# Fitting an antibody to Francisella glutaredoxin

How does an antibody grip a surface where oily and charged groups sit side by side? This site on Francisella glutaredoxin mixes methionines and phenylalanines with aspartates and lysines. Covering the nonpolar groups can release ordered water, but covering a charge costs energy unless the binder offers it a partner.

Target sequence: MKIEIFTRDGCPFCDMAVDMFKQNGIEFKETVLNDPIKRQEFYDQMNQDKRIQSNVRTVPQIFIDDEHIGGFSDLSKRSNEFFK

Starting antibody Fv: VH: DVQLQESGPSLVKPSQTLSLTCSVTGDSITSDTWSWIRKFPGNRLEYMGYVSKRGLIGYNPSLKSRISITRDTSKNQYYLDLNSVTTEDTATYYCANESTGYWGQGTLVTVSA VL: DIVLTQSPATLSVTPGNSVSLSCRASQSLLIGLHWYQQKSHESPRLLIKYAKFLMSGIPSRFSGSGSGTDFTLSINSVETEDFGMYFCQQLVQLTKTFGGGTKLEIK

Predicted starting complex, target first:
């Protein structure tokens, strides 16, 4: 299972998502987007990506096996698929 | 194993600053988020604030005018300063690691004239 | 600010029976709620993260359920070492509020 997560500091939902991966021993790649300019560039790139099904304007953003899961709310709804 | 130990005075006079140290062993304080929580008489818990692995500080808004949290990564310690204390600040103070759920033993601080 | 209401305030139980403890939030937490146990003269111990994920070393008789605003901690077949205080904590806002607690005591 290949996980990428895009976050920023001071984001409680980012912290929760990261902590859930760690507690389950799941390896993940975290990209921290603290710079607002780089974060906006990320949103612009995501919204042009064919894998994306909705407009992205928040963090965290989570990919599992190259599927865009979405944010923490989306991860939570599917938690039984990924966590025990 | 991560261990946390609170240290500091057990008695502080009103209007003074309460200063506590949390000494962490078994892990680096730059690897996680570390917090201060206090327990009042009557079993009420209050989250006070945190320092993140990257040094970001967050405070409970009810305390923001009086609280300061800092860290010293070379000593693997982080600190609580609570200014202008009153008898209502009498509590057991805990330091804690949020990801593991490990809390220190706690230290009772009494604010009394 | 998010308010957590725990009920009942006190729950008396005979060892061997099962119990459920309630935590209700004033606004949705999704699954951002932890459960703690604190026995007399001990530091709090984290039992459950994110509503339902049992911490390593916690007996399987403990379980958590719920999401949104209603959360439950269940203890199947209470043992004498389970008596003490139980607190829920929200992780969504920086206040990271705790509930008022439920005291689990021997009947």
């Amino acid at each position: 299972m290949k996980i990428e997560i895009f976050t920023r500091d001071g984001c409680p939902f980012c912290d929760m998502a990261v902590d859930m991966f760690k507690q389950n021993g799941i390896e993940f790649k975290e990209t921290v987007l603290n710079d607002p300019i780089k974060r906006q560039e990320f949103y612009d790139q995501m919204n042009q990506d064919k894998r994306i099904q909705s407009n992205v304007r928040t963090v965290p953003q989570i990919f599992i096996d190259d599927e865009h899961i979405g944010g923490f709310s989306d991860l939570s709804k599917r938690s039984n698929e990924f966590f025990k | 194993d991560v261990q946390l130990q609170e240290s500091g005075p057990s008695l502080v006079k009103p209007s003074q600053t309460l200063s506590l140290t949390c000494s962490v062993t078994g892990d680096s304080i730059t690897s996680d988020t570390w917090s201060w929580i206090r327990k009042f008489p009557g079993n009420r818990l209050e989250y006070m604030g945190y320092v993140s692995k990257r040094g970001l500080i967050g405070y409970n808004p009810s305390l923001k005018s009086r609280i300061s949290i800092t860290r010293d990564t070379s000593k693997n310690q982080y600190y609580l300063d609570l200014n202008s204390v009153t008898t209502e600040d009498t509590a057991t103070y805990y330091c804690a690691n949020e990801s593991t759920g490990y809390w220190g033993q706690g230290t009772l601080v009494t604010v009394s004239a | 600010d998010i308010v957590l209401t725990q009920s009942p305030a006190t729950l008396s139980v005979t060892p061997g029976n099962s119990v459920s403890l309630s935590c209700r939030a004033s606004q949705s937490l999704l699954i951002g709620l932890h459960w703690y146990q604190q026995k007399s003269h001990e530091s709090p111990r984290l039992l459950i993260k994110y509503a339902k994920f049992l911490m390593s070393g916690i007996p399987s008789r403990f379980s958590g359920s719920g999401s949104g605003t209603d959360f439950t901690l269940s203890i199947n077949s209470v043992e004498t070492e389970d008596f003490g205080m139980y607190f829920c904590q929200q992780l969504v806002q920086l206040t990271k509020t705790f509930g008022g607690g439920t005291k689990l005591e021997i009947k």

Numbering runs sequentially along each chain shown and follows no antibody scheme. All structures and binding effects here are computed, and none has been checked by experiment. Each mutant is made from, and compared with, the best design so far, called the working design.

## The light-chain framework and the heavy-chain loops

What does light-chain K49→N do in the framework beside CDR-L2?

Prediction: The mutant is expected to be a much weaker binder. The lysine forms a salt bridge with target D19 and lies against target Q23, whereas with asparagine the complex cannot be modelled reliably. A short, neutral amide probably lacks the reach to replace those interactions. K49 stays.

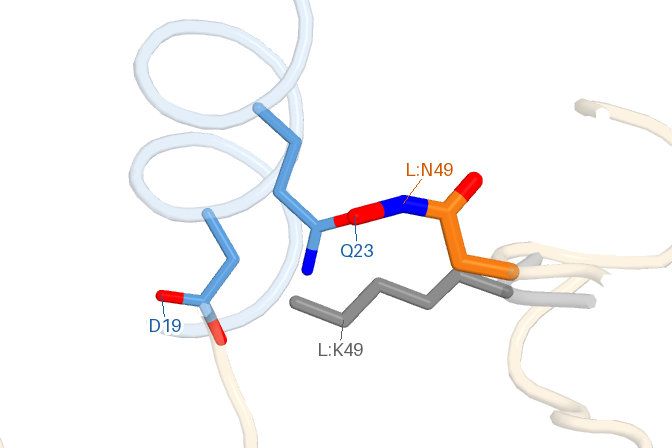
Light-chain K49→N near target D19 and Q23, with the old side chain gray, the new one orange and target residues blue. Throughout, dashed lines are the polar contacts of just the one model drawn; only those that persist from model to model count as bonds in the text.

How does heavy-chain L56→W fare in CDR-H2?

Prediction: Predicted affinity increases. Leucine rests against target D9, and tryptophan extends that contact to target G10. Glycine has no side chain, so a broad, flat ring can plausibly settle close to the backbone of this loop. W56 enters the working design.

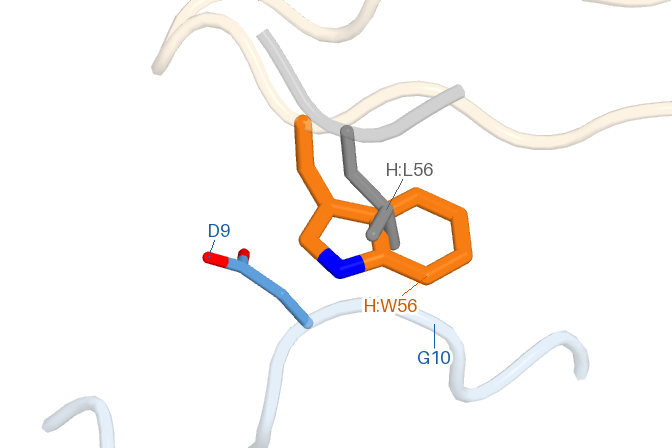
Heavy-chain L56→W beside target D9 and G10.

What follows from heavy-chain S99→G in CDR-H3?

Prediction: A large predicted loss. In the working design the serine only grazes target D19 and Q23, and the glycine makes no lasting contact. Elsewhere, heavy-chain S52 gains a hydrogen bond to target D9, heavy-chain W56 trades target G10 for N34, and light-chain I31 leaves target M20 and S76. This rearrangement may matter more than the missing hydroxyl. S99 is retained.

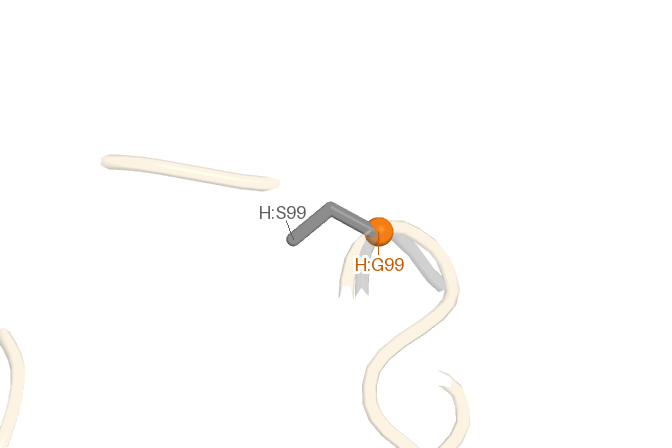
Heavy-chain S99→G, with the old binder laid onto the new pose and no target residue close enough to draw.

## The light-chain loops facing the helices

What happens with light-chain F53→Y in CDR-L2?

Prediction: Predicted affinity decreases sharply. Phenylalanine nestles against target M20 and F83, while tyrosine lies against target Q23 instead. Light-chain I31 and heavy-chain W56 shift partners as in the previous mutant, and new contacts, including light-chain V92 with target M16, do not compensate. The added hydroxyl is probably hard to accommodate in this nonpolar patch. The working design keeps F53.

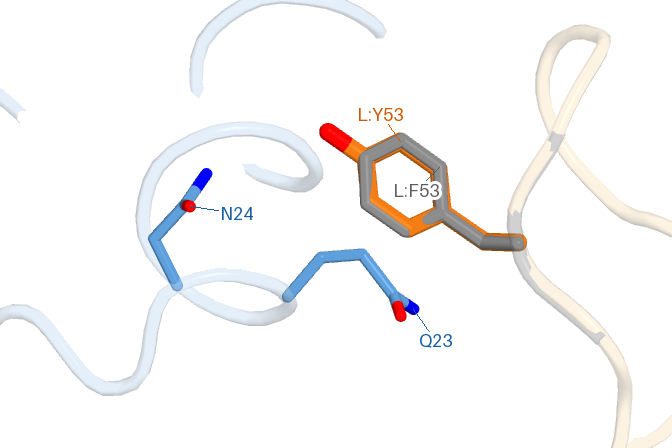
Light-chain F53→Y with target Q23 and N24, the old binder laid onto the new pose.

Where does light-chain L30→S, in CDR-L1, leave the design?

Prediction: Predicted affinity is essentially unchanged. Leucine sits against target F72 and S73, and the smaller serine merely brushes those residues and S76. A visible hydrophobic contact can evidently contribute little, perhaps because this one lies toward the rim. L30 remains.

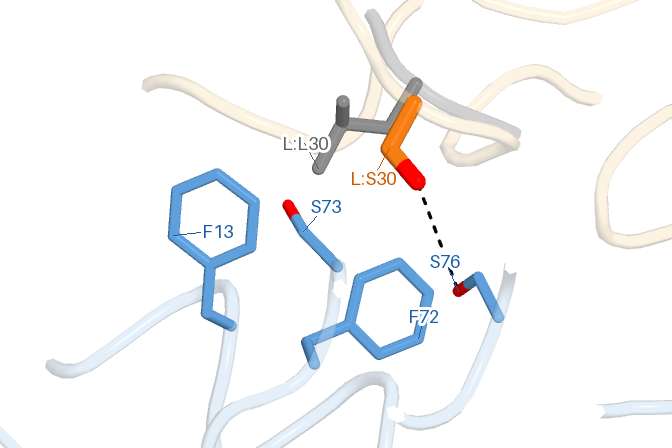
Light-chain L30→S near target F13, F72, S73 and S76.

What about light-chain L30→F together with heavy-chain S31→E in CDR-H1?

Prediction: This pair is expected to be a far weaker binder. Light-chain F30 covers target F72, S73 and S76, but its neighbor I31 loses target M20 and S76, and heavy-chain W56 again leaves target G10. Heavy-chain S31 skims target K22, yet the glutamate finds no stable partner despite its complementary charge. The ring may crowd its neighbor, although neither mutation can be blamed separately. Both are dropped.

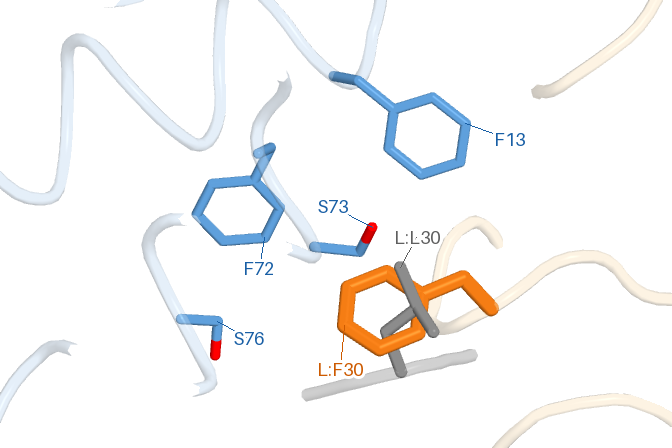
Light-chain L30→F, one mutation of the pair, near target F13, F72, S73 and S76.

## The heavy-chain loops and the start of CDR-L2

What comes of combining heavy-chain W56→G with heavy-chain S99→G?

Prediction: Predicted affinity decreases. Without the tryptophan ring, position 56 no longer holds target D9 and G10, while G99 grazes target D19 and Q23 much as serine does. The predicted loss is milder than for S99→G alone, so these effects do not simply add, and glycine at 99 does not always disturb the interface. The working design is unchanged.

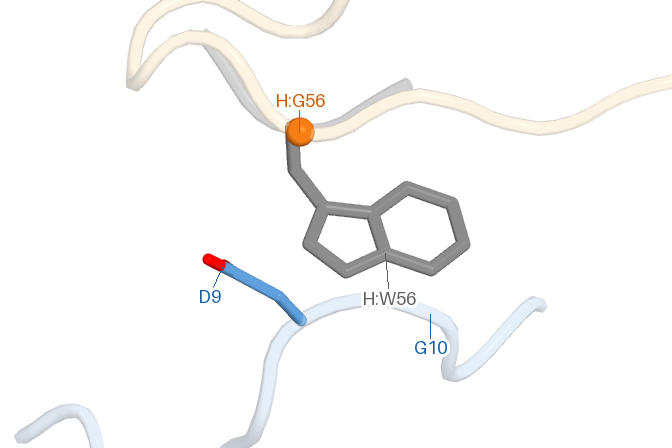
Heavy-chain W56→G, one mutation of the pair, beside target D9 and G10.

How does light-chain Y50→H perform in CDR-L2?

Prediction: The mutant is expected to be a weaker binder. Tyrosine spans target M16, D19 and M20 and hydrogen-bonds to D19. Histidine keeps that bond and the M16 contact, but meets target D15 in place of M20. The binder shifts, bringing heavy-chain Y50 and S52 against the target's D9–G10 loop while light-chain I31 and heavy-chain W56 lose contacts. The smaller, more polar ring seems a poorer cover for the methionines, and tyrosine stays.

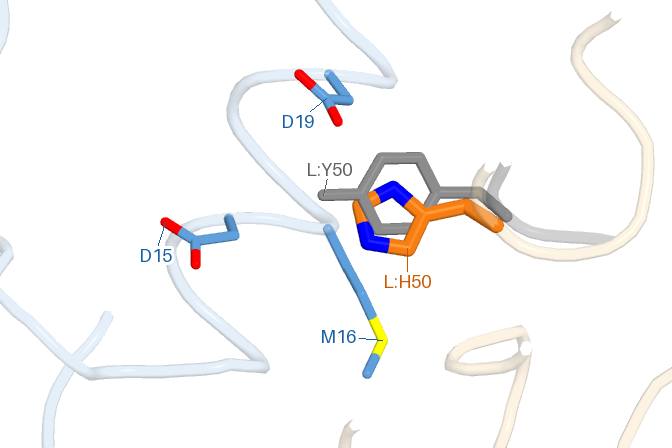
Light-chain Y50→H with target D15, M16 and D19, the old binder laid onto the new pose.

And heavy-chain Y50→M with heavy-chain R54→Y, both in CDR-H2?

Prediction: The result is a predicted loss. Arginine forms salt bridges with target D9 and E30, whereas tyrosine simply rests against D9 and V32. At position 50, a faint contact with target G10 and D15 disappears. Losing the positive charge beside acidic residues is the likelier cause, but the pair does not isolate it. Neither mutation is kept.

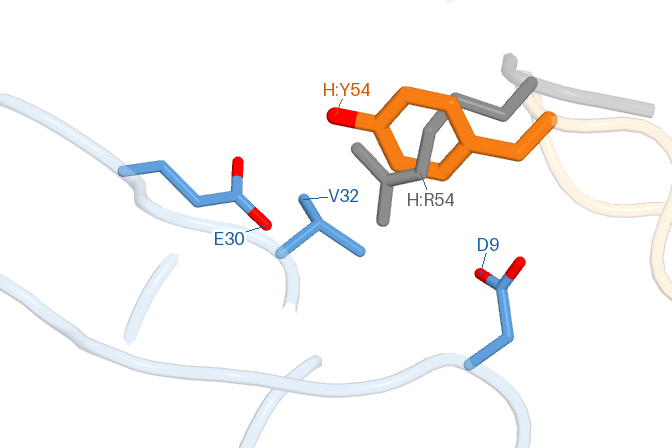
Heavy-chain R54→Y, one mutation of the pair, near target D9, E30 and V32.

Back on the other chain, what does light-chain Y50→K do?

Prediction: Predicted affinity falls steeply. No trustworthy binding mode emerges, so there are no new contacts to interpret. Lysine could in principle pair with target D19, but it offers no ring to cover target M16 and M20, and it adds a positive charge next to light-chain K49. The mutation is set aside.

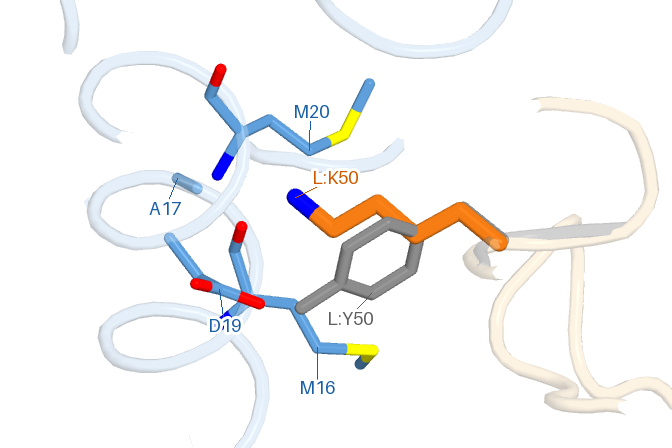
Light-chain Y50→K laid onto the earlier design's pose, with target M16, A17, D19 and M20.

What about the opposite charge, light-chain Y50→E?

Prediction: Again, a large predicted loss. The placement of the antibody is once more uncertain, and glutamate would bring a negative charge toward target D19. Since both charges fare badly and histidine fares less badly, the position appears to favor a large aromatic ring that can also donate a hydrogen bond. Y50 stays.

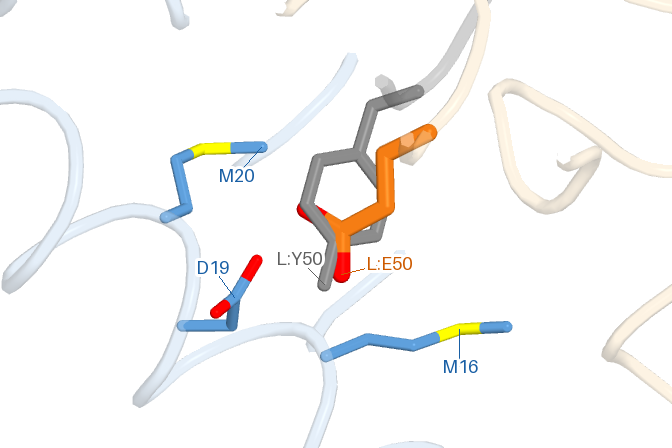
Light-chain Y50→E near target M16, D19 and M20.

## CDR-L3 and CDR-H2 at the rim

What is the effect of light-chain L94→E in CDR-L3?

Prediction: The mutant is expected to be a stronger binder. Leucine has no consistent target contact, and glutamate only brushes target G10 and P12. Such light contact does not explain the result, though a polar side chain may suit a partly exposed position better. E94 is carried forward.

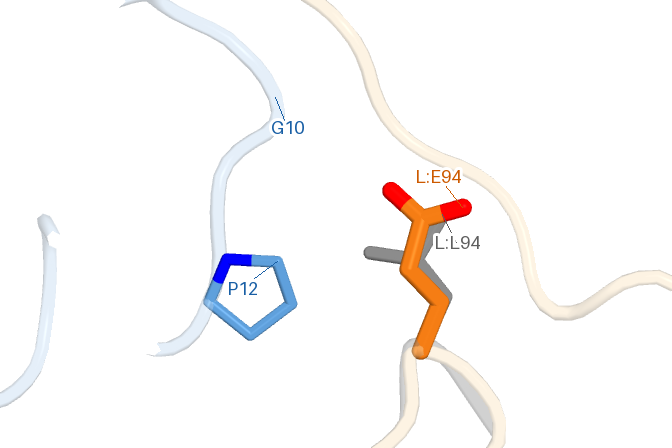
Light-chain L94→E near target G10 and P12.

How do heavy-chain K53→H and heavy-chain G58→H fare together in CDR-H2?

Prediction: Together they give a predicted gain. K53 sits close to target K22, positive beside positive, and a mostly neutral histidine plausibly relieves that repulsion. Neither histidine makes a lasting target contact, but light-chain E94 now settles against target G10 and P12, and light-chain V92 reaches target M16. The credit cannot be divided between the mutations, and both join the working design.

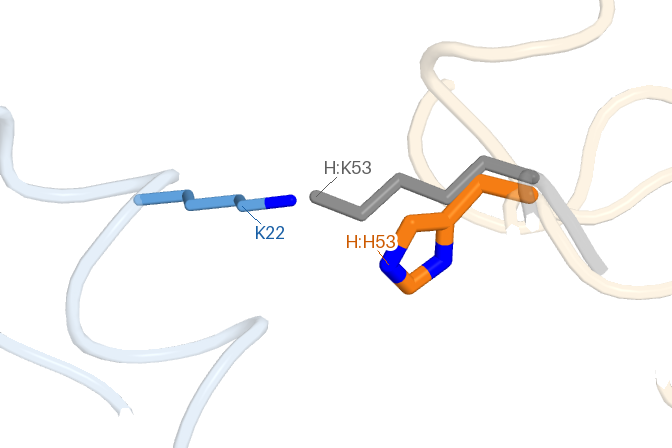
Heavy-chain K53→H, one mutation of the pair, with target K22.

## Contacts along the helices and the D9 loop

What does light-chain K49→H do in the framework?

Prediction: There is no appreciable change in predicted affinity. Lysine's salt bridge to target D19 and hydrogen bond to Q23 give way to ring contacts with Q23 and F83. Light-chain Y50 gains target F83 and light-chain F53 gains S79, while F53 loses M20 and K84 and light-chain I31 loses M20. The salt bridge thus appears replaceable when other contacts compensate, something asparagine presumably cannot arrange. K49 is retained.

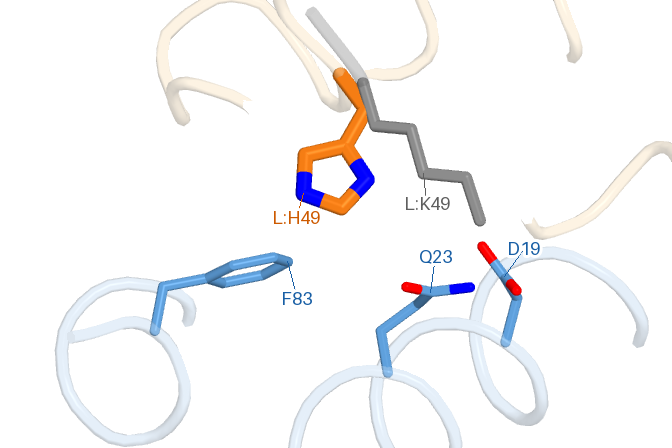
Light-chain K49→H among target D19, Q23 and F83.

What does heavy-chain W56→G do on its own?

Prediction: Predicted affinity decreases. Glycine keeps just a trace of the contact with target D9 and none with G10. Farther away, light-chain K52 loses its hydrogen bond to target N80, and light-chain F53 leaves target F83. With leucine also inferior here, the broad ring seems to help seat the whole antibody. W56 stays.

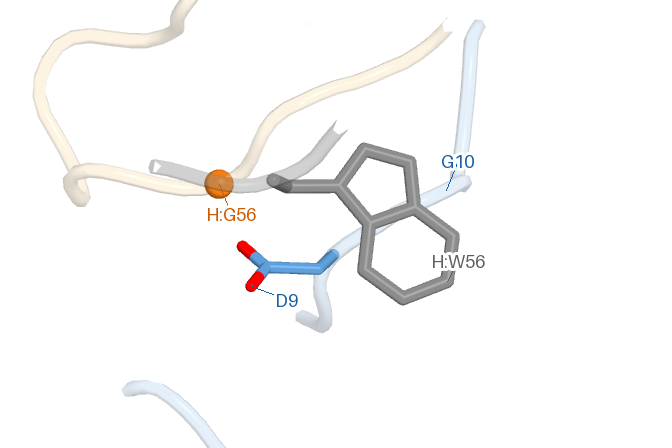
Heavy-chain W56→G beside target D9 and G10.

How does light-chain L91→M fare in CDR-L3?

Prediction: The mutant is expected to bind about equally well. Both side chains lean against target M16, suggesting that either medium-sized hydrophobic residue can fill this space. The working design keeps leucine.

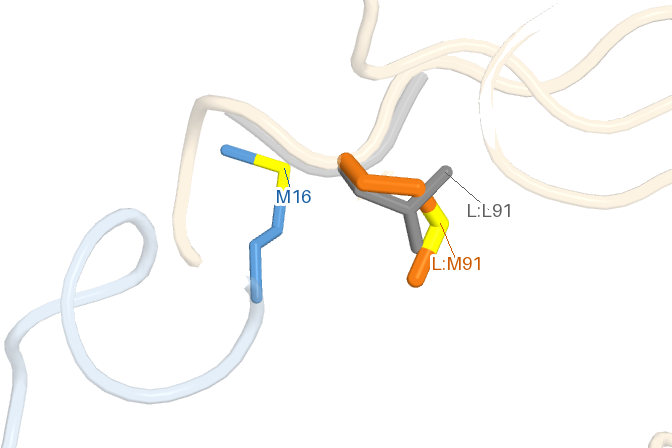
Light-chain L91→M against target M16.

What follows from light-chain K52→R in CDR-L2?

Prediction: Predicted affinity holds level. Lysine hydrogen-bonds to target N80, and arginine reaches S79 as well. The added bond may only replace one already made with water, as often happens at an exposed edge. K52 remains.

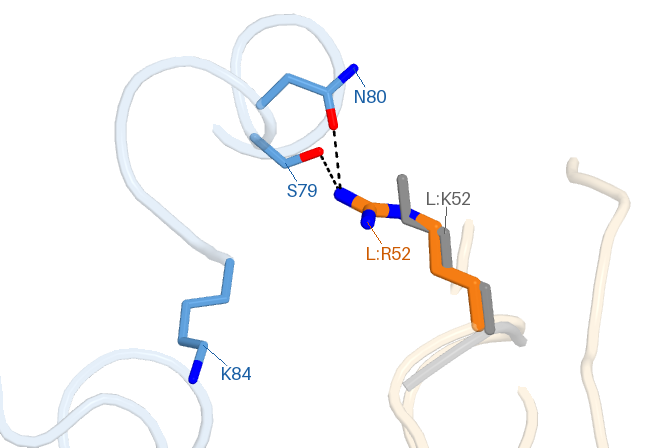
Light-chain K52→R near target S79, N80 and K84.

## The complete interface

The best design overall combines heavy-chain K53→H, L56→W and G58→H with light-chain L94→E. Its interface is modelled with confidence, and it is expected to be a much stronger binder than the starting antibody.

Final sequence: VH: DVQLQESGPSLVKPSQTLSLTCSVTGDSITSDTWSWIRKFPGNRLEYMGYVSHRGWIHYNPSLKSRISITRDTSKNQYYLDLNSVTTEDTATYYCANESTGYWGQGTLVTVSA VL: DIVLTQSPATLSVTPGNSVSLSCRASQSLLIGLHWYQQKSHESPRLLIKYAKFLMSGIPSRFSGSGSGTDFTLSINSVETEDFGMYFCQQLVQETKTFGGGTKLEIK

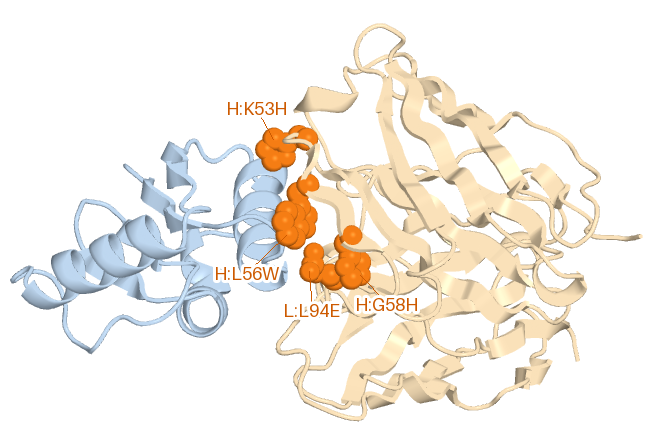
The final complex, with the target pale blue, the binder pale orange and side chains that differ from the start as orange spheres.

What does this target want from a binder? Over the helical patch of target M16, D19 and M20, the predictions favor light-chain Y50, with its ring and hydrogen bond, and light-chain F53 reaching toward target F83. Light-chain I31, L91 and V92 supply the surrounding nonpolar cover, and lysine or histidine serves at light-chain 49. Light-chain 30 tolerates serine, 91 methionine and 52 arginine, without predicted benefit.

Around the target's D9 loop, the predictions favor a broad ring at heavy-chain 56, glutamate at light-chain 94 and, on the evidence of paired mutations only, arginine at heavy-chain 54 and histidines at heavy-chain 53 and 58. They argue against a charge at light-chain 50, a hydroxyl on light-chain F53, asparagine at light-chain 49, glycine at heavy-chain 56 or 99 and, more tentatively, a positive charge facing target K22.